# Shaping an antibody Fv against a cytochrome c-type biogenesis protein

The target is the cytochrome c-type biogenesis protein H Ig-like domain-containing protein from unclassified Elusimicrobiota.

Target sequence: MKRSAALAVALIAAASGACDWLTGDFRLTGTIEISPSLQARVPKTNSVLFIIAQNGGGVPVAVHRIVNPEFPATFKMSPEDLLVPGIRRRERLNVIALLNAHGNLGAPLPGDLEGRDEETVYPGDRGVRLRLNTAH

Starting Fv, numbered sequentially along each chain: VH: QVQLQQSGPRLVRPSQTLSLTCAISGDSINNIKDGWSWIRQSPSRGLEWLGRTYYFMKWSNDYAVSVKSRITVNPDTSRNQFTLQLNSVTPEDTALYYCAREKRKTGTIDIWGQGTLVTVSS VL: QSALTQPASVSGSPGQSITISCTGTSSDPLLMKFVSWYQQHPDKAPKVLLYEVSKRASGVSSRFSGSKSGNTASLTISGLQAEDQADYHCSSVTSNLLIVFGGGTKLTVL

Computed backbone of the complex, before any changes:
């Protein structure tokens, strides 16, 4: 009887801890479109599309790169894209798409295209949609 | 081959600032997957992680609670170096100081500097 | 009051296997997920042996292996050699993404 009660308590505690953190099972999928008004600004070659996930404090937690993307571009972020050991399962994420011709993640340069999600994104979401609608 | 070379004074008086420099060769300080850390070692406390600086779109810092009020870790991208400043030192800060490369995804310290023994005494 | 506890010392004879433990002492949900192990010879900087509990760093002998059960990670050294006499440190990551070290274990080869 006491062993069963202790086991139930341990399972509840372990489930709470394990369910709160994603390390090996982080996933995020979606599509990046480009505004018609910006289509002519897309480099034909030598471009890099970055998909960046940030937490609520603006800290980058994952980054995925697509070389010479075709639009609409589909993406899948996986554990290999994590920049940190893990994230909370219910972490609020902001997703940013950045298209440039130089491959750097520094301050934006003239000609860089950007898009941000308008809705809150959570780990595991599928069908995330972003549109490149800002030119730098 | 990545190497970390430390420099700085080995004797510091109490209440002064301990300053150390770490030069990086074979890698770039602004690699987004890396953090650049300071760790110290003393007989009484063993290895003690002090803090890091790291780059993703901007520079950020994280510091151990025990030293957070006194520590600054600064990058110098033009020289491919980073520094430790520890203010208001006491004899309790006497230790062997290491700079290090940290893999941010795993918290692993995969490259260590040679170590600098810093003595705080009058 | 380290978040990670190691035995102060262990010993073994050449050819034997020995195990060094690293036990998490808090309920931090990340604490025992990203355990690394370091070997440190006298007057030398530490050198990483294992990361992510059981993955060997480049160039590290397969005599070094890692495992975890519950809140305890273990470093096992098989076929003990005189050169294995050193200090061994574990580390992990907290949920605030800070790094913590265990107190270290002195291995004596008899």
């Amino acid at each position: 009887m006491k062993r069963s009660a202790a086991l139930a308590v341990a399972l509840i505690a372990a489930a709470s801890g394990a369910c709160d953190w994603l390390t090996g099972d982080f996933r995020l999928t979606g599509t990046i479109e480009i505004s018609p008004s910006l289509q002519a600004r897309v480099p034909k070659t030598n471009s890099v599309l970055f998909i960046i996930a940030q937490n609520g404090g603006g800290v980058p937690v994952a980054v995925h790169r697509i070389v010479n993307p075709e639009f609409p571009a589909t993406f899948k972020m996986s554990p290999e894209d994590l920049l940190v050991p893990g994230i909370r399962r219910r972490e609020r994420l902001n997703v940013i798409a950045l298209l440039n011709a130089h491959g750097n993640l520094g301050a934006p340069l003239p000609g860089d295209l950007e898009g941000r999600d308008e809705e809150t994104v959570y780990p595991g979401d599928r069908g995330v949609r972003l549109r490149l609608n800002t030119a730098h | 081959q990545v190497q970390l070379q430390q420099s700085g004074p080995r004797l510091v008086r109490p209440s002064q600032t301990l300053s150390l420099t770490c030069a990086i060769s074979g890698d770039s300080i602004n690699n987004i997957k890396d953090g650049w850390s300071w760790i110290r070692q003393s007989p009484s406390r063993g290895l003690e992680w002090l803090g890091r600086t790291y780059y993703f779109m901007k520079w950020s810092n994280d510091y151990a609670v025990s030293v957070k009020s006194r520590i600054t870790v600064n990058p110098d991208t033009s020289r491919n170096q980073f520094t430790l400043q520890l203010n208001s030192v006491t004899p309790e800060d006497t230790a062997l100081y290491y700079c290090a490369r940290e893999k941010r995804k795993t918290g692993t310290i995969d490259i260590w500097g040679q170590g600098t023994l810093v003595t705080v005494s009058s | 009051q380290s978040a990670l506890t190691q035995p102060a010392s262990v010993s073994g004879s050449p050819g034997q296997s020995i195990t060094i433990s690293c036990t998490g002492t808090s309920s931090d949900p990340l604490l025992m997920k990203f355990v690394s192990w370091y070997q440190q010879h006298p007057d030398k900087a530490p050198k990483v042996l294992l990361y992510e509990v059981s993955k060997r760093a480049s160039g590290v002998s397969s005599r070094f292996s890692g495992s975890k059960s519950g809140n305890t990670a273990s470093l096992t050294i098989s076929g003990l050699q005189a050169e294995d006499q050193a200090d061994y440190h574990c580390s992990s990551v907290t949920s605030n993404l800070l790094i913590v070290f265990g107190g270290g274990t002195k291995l004596t080869v008899l």

All structures and binding effects here are computed predictions that only experiments could confirm.

## The CDR1 loops of both chains

Consider heavy I32R, which is predicted to make binding far worse than in the starting design. Heavy I32, in CDR-H1, only grazes target V63, L83 and L105. With arginine there, the Fv can no longer be placed reliably on the target. All three target residues are hydrophobic, so a long, charged side chain probably finds nothing to compensate it for the water it would shed. The starting Fv remains the working design.

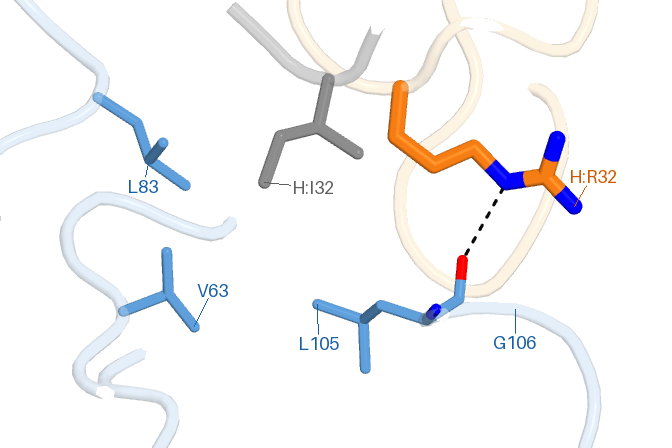
Heavy I32R beside target V63, L83, L105 and G106, with the old side chain in gray, the new one in orange and target residues in blue. These views use one predicted model apiece and draw its polar contacts as dashes; the text goes by what most predictions agree on, which may be fewer bonds.

What light F34V does to predicted binding, relative to the working design, is improve it. In CDR-L1, light F34 rests against target T23 and P85. Valine keeps only the contact with target P85, and light L97 loses its own contact with that proline. Lost contacts do not explain a gain, though a compact side chain may let the target loop settle more comfortably. Light F34V joins the working design.

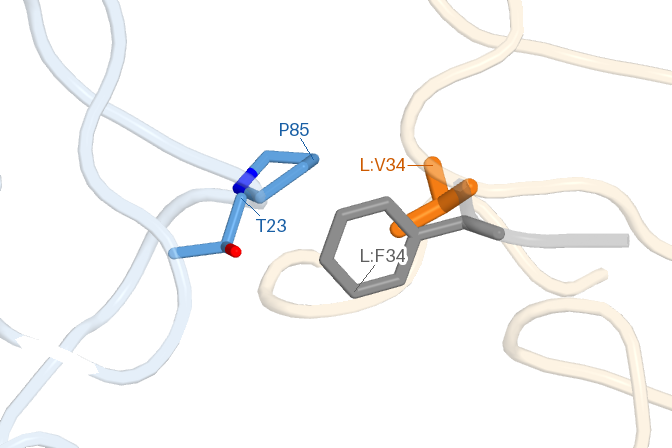
Light F34V with target T23 and P85.

## Heavy-chain CDR2 and CDR3

The next round compares heavy M57N with the working design, and its computed binding is far worse. Heavy M57, in CDR-H2, lies against target L98 and L105, whereas the asparagine variant yields no trustworthy model of the complex. Methionine is long, flexible and nonpolar, well suited to fitting between leucines. A short, polar amide probably lacks both the reach and the chemistry. Methionine stays.

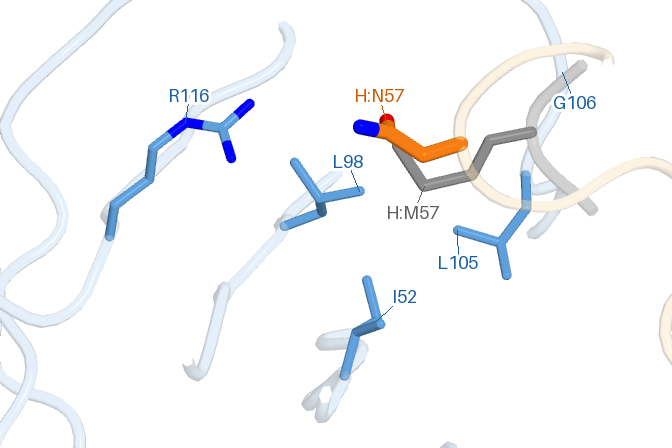
Heavy M57N among target I52, L98, L105, G106 and R116.

Swapped into the working design, heavy T106R leaves predicted binding about the same. Threonine and arginine alike only brush target P85 from this CDR-H3 position. Elsewhere, light K33 gains a contact with target W21 while light P29 and S95 lose theirs. The arginine is probably tolerated because it can stay in solvent at the edge of the interface. It is not carried forward.

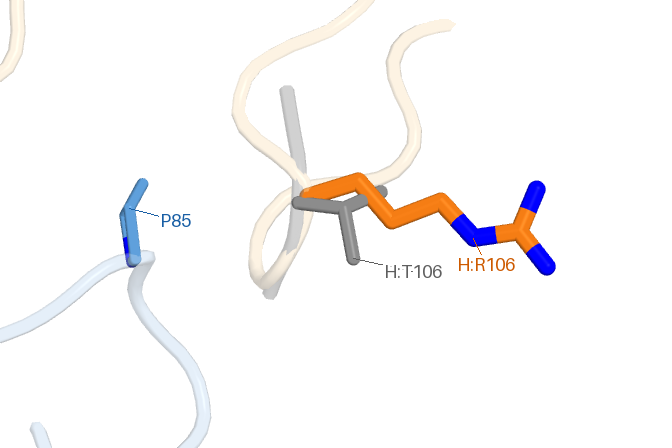
Heavy T106R near target P85.

Should heavy Y54Q be made, recognition of the target is expected to deteriorate. Heavy Y54, in CDR-H2, makes glancing contact with target V59 and P60, and glutamine finds no stable partner. Heavy R104 picks up target L83, but heavy M57 loses target L98. The ring may both cover the nonpolar target loop and help position its neighbors, so a faint contact need not mean a dispensable residue. The working design keeps tyrosine.

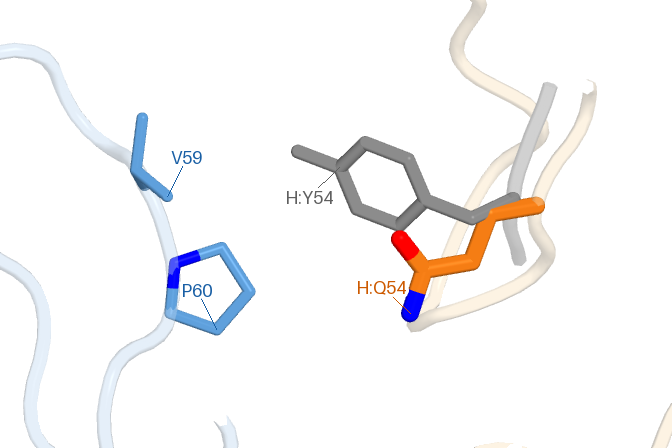
Heavy Y54Q with target V59 and P60.

Should heavy K105F be adopted, the target is predicted to be held far more weakly. Heavy K105, in CDR-H3, donates a hydrogen bond to the backbone of target P79, in a helix, and leans on target L82. The phenylalanine variant has no dependable binding pose. Lysine offers a slender nonpolar stem with a hydrogen-bonding tip, and a bulky ring with no donor probably cannot fill both roles. Lysine is retained.

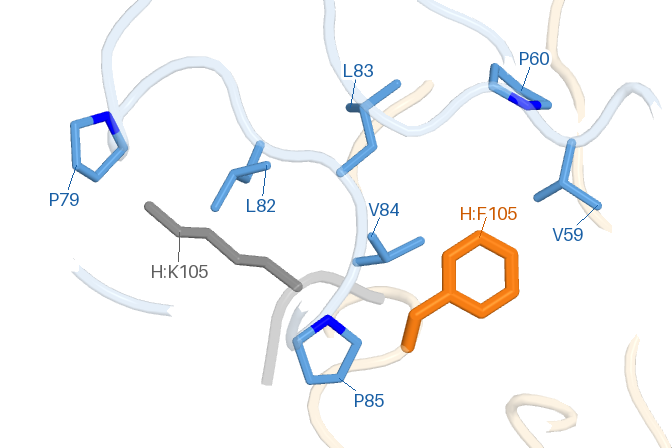
Heavy K105F laid onto the earlier design's pose, with target residues including P79, L82, L83, V84 and P85.

## Nonpolar patches around target W21 and L105

Consider light L30F, which improves binding in the model. Light L30, in CDR-L1, touches only target W21. Phenylalanine keeps that contact and also reaches target P85 and G86. Its broad, flat ring appears to bridge two target loops, covering a tryptophan on one and a proline and glycine on the other. Light L30F joins light F34V in the working design.

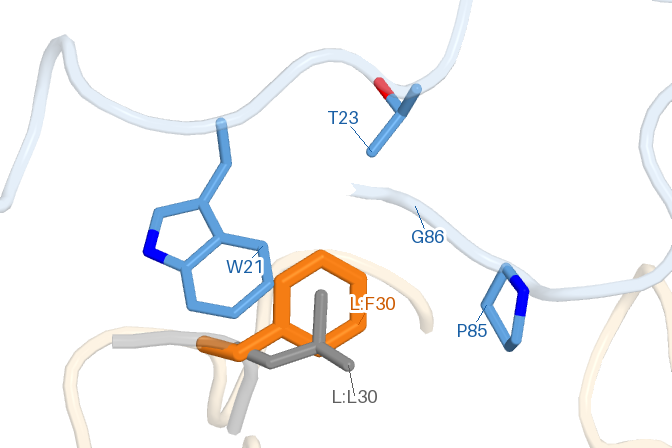
Light L30F with target W21, T23, P85 and G86.

What heavy F56Y does to predicted binding is reduce it sharply. Heavy F56, in CDR-H2, nestles among target I52, P60, V63, L83 and L105. Tyrosine meets the same residues, but the hydrogen bond from heavy K105 to the backbone of target P79 disappears. The added hydroxyl is probably costly to bury in this hydrophobic pocket, and making room for it may shift the heavy chain. Phenylalanine stays.

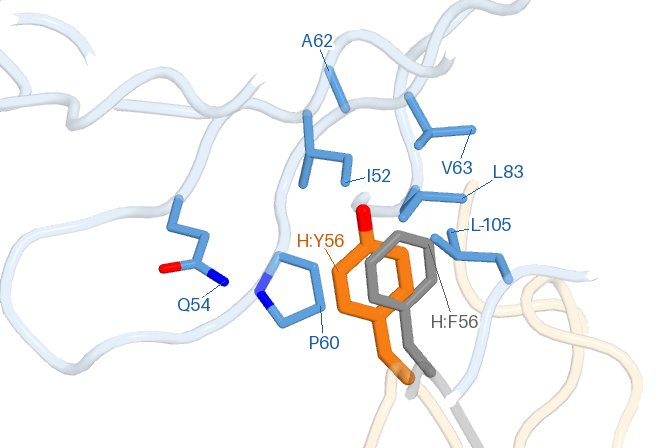
Heavy F56Y among target residues including I52, P60, V63, L83 and L105.

Set against the working design, heavy M57T is predicted to bind worse. Methionine's packing against target L98 and L105 gives way to fleeting contact with target L105, G106 and A107. Threonine costs less than asparagine did, perhaps because it keeps a methyl group. Both results suggest that this position needs length and nonpolar character to reach target L98. The working design again keeps methionine.

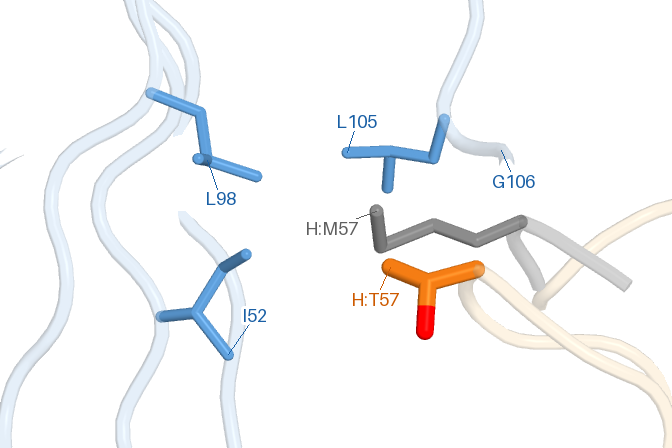
Heavy M57T with target I52, L98, L105 and G106.

## Light-chain loops facing target W21 and P85

Introduced into the working design, light V93L severely impairs modelled binding. Both valine and leucine at this CDR-L3 position sit against target P85, so the contacts do not explain the drop. One possibility is that space beside the rigid proline is tight and the longer leucine crowds it. Valine is kept.

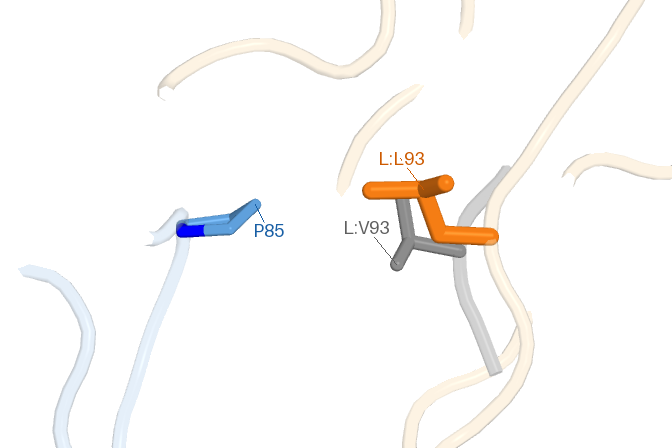
Light V93L beside target P85.

Should light F30H be made, predicted recognition of the target weakens. Histidine keeps the contact with target W21 but trades target P85 and G86 for target D20 and R88, forming a hydrogen bond to the aspartate. Light S95 also loses touch with target W21. A surface hydrogen bond competes with water and probably does not repay the lost packing. Neither leucine nor histidine spans target W21 and P85 here, which supports the idea that the bridge matters. Phenylalanine remains.

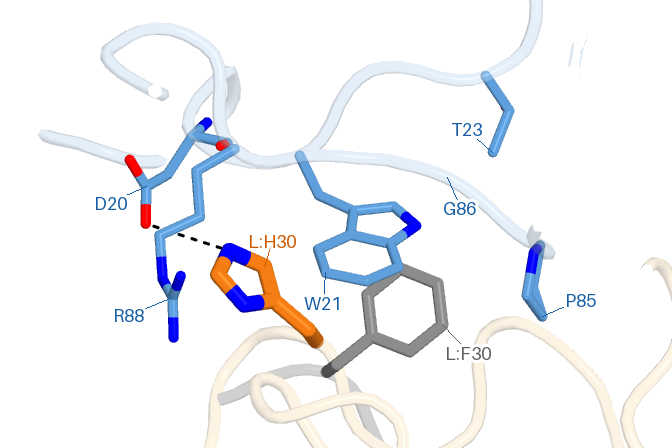
Light F30H with target D20, W21, T23, P85, G86 and R88.

Should light L97Y be adopted, the target is expected to be held more tightly. In the working design, light L97 of CDR-L3 contacts only target V84. Tyrosine lies against target V59, V84 and P85 and forms a hydrogen bond to the backbone of target G86. Heavy Y54 also settles onto target P60. The ring plausibly supplies wider nonpolar coverage while the hydroxyl finds a partner, something the tyrosine at heavy position 56 appears to lack. Light L97Y enters the working design.

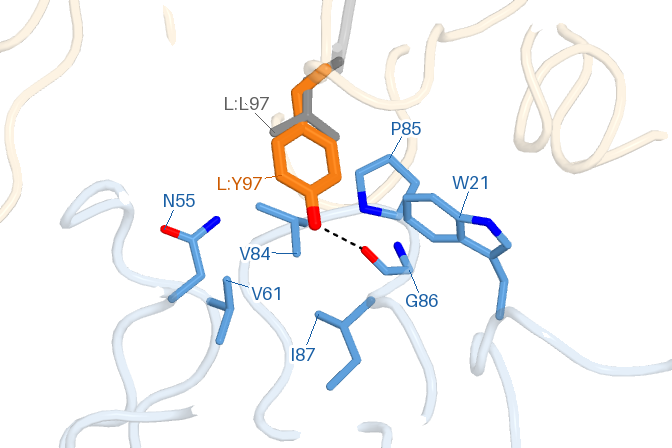
Light L97Y with target residues including V84, P85, G86 and I87.

Consider light P29A, which leaves computed binding essentially unchanged. By this round, light P29 in CDR-L1 only skims target W21, and alanine does the same. Heavy Y55 gains a contact with target G86's distant counterpart, the loop glycine G106, with no evident benefit. The proline ring seems to contribute little here, but alanine offers no advantage and is not carried forward.

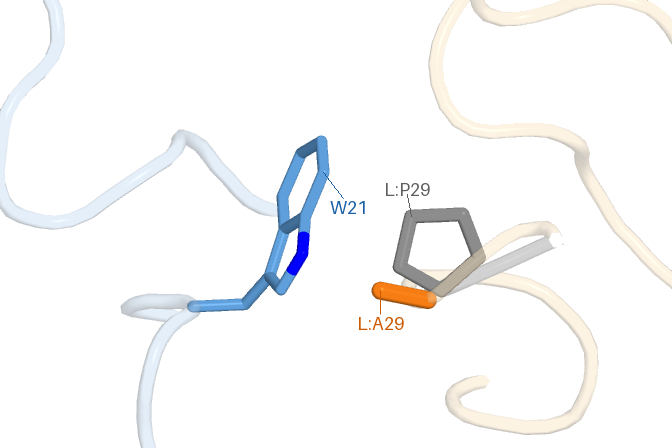
Light P29A near target W21.

The predicted effect of light V34L, relative to the working design, is a large loss of binding. Leucine still meets target P85, but heavy Y54 loses its hold on target P60. The longer side chain may nudge the target away from contacts elsewhere. Valine outperforms both phenylalanine and leucine at this position, which suggests that a compact shape matters more than added hydrophobic surface. Valine stays.

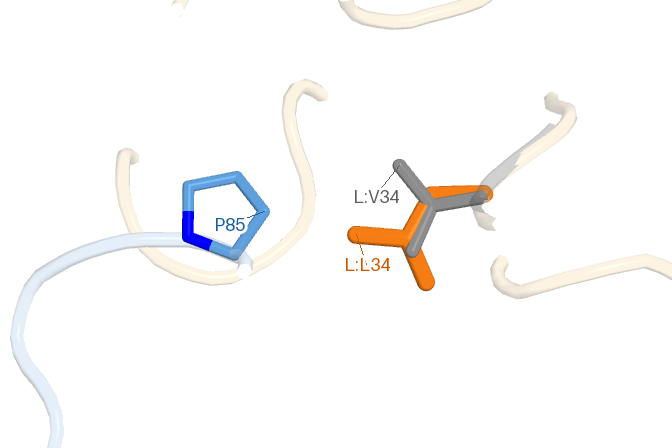
Light V34L beside target P85.

## The whole interface

The best design carries light L30F + F34V + L97Y, with the heavy chain unchanged. It is predicted to bind far better than the starting Fv, and its interface is modelled with confidence.

Final sequence: VH: QVQLQQSGPRLVRPSQTLSLTCAISGDSINNIKDGWSWIRQSPSRGLEWLGRTYYFMKWSNDYAVSVKSRITVNPDTSRNQFTLQLNSVTPEDTALYYCAREKRKTGTIDIWGQGTLVTVSS VL: QSALTQPASVSGSPGQSITISCTGTSSDPFLMKVVSWYQQHPDKAPKVLLYEVSKRASGVSSRFSGSKSGNTASLTISGLQAEDQADYHCSSVTSNYLIVFGGGTKLTVL

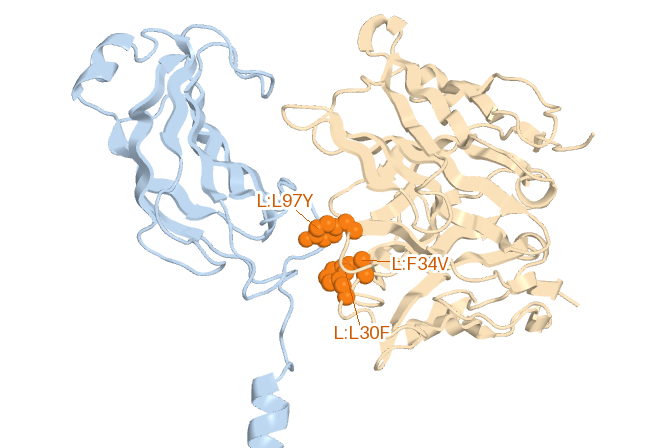
The final complex, with the target in pale blue, the Fv in pale orange and the side chains of light L30F + F34V + L97Y as orange spheres.

On the heavy chain, the predictions favor nonpolar side chains against the target's hydrophobic patch. Heavy F56 fills the pocket of target I52, P60, V63, L83 and L105, while the long heavy M57 reaches target L98 and L105. Heavy Y54 lays a ring on target P60, and heavy K105 supplies a hydrogen bond to the backbone of target P79.

On the light chain, they favor a close fit around target P85. That means compact valines at light positions 34 and 93, a phenylalanine at light position 30 that bridges to target W21 alongside light S95, and a tyrosine at light position 97 that both packs and bonds to the backbone of target G86. Heavy position 106 and light position 29 tolerate the mutations tried without gaining from them.

The predictions argue against bringing charge or polar groups to the hydrophobic patch from heavy positions 32, 56 and 57, and against giving up the ring of heavy Y54 or the donor of heavy K105. They also disfavor histidine at light position 30, and leucine in place of either valine beside target P85.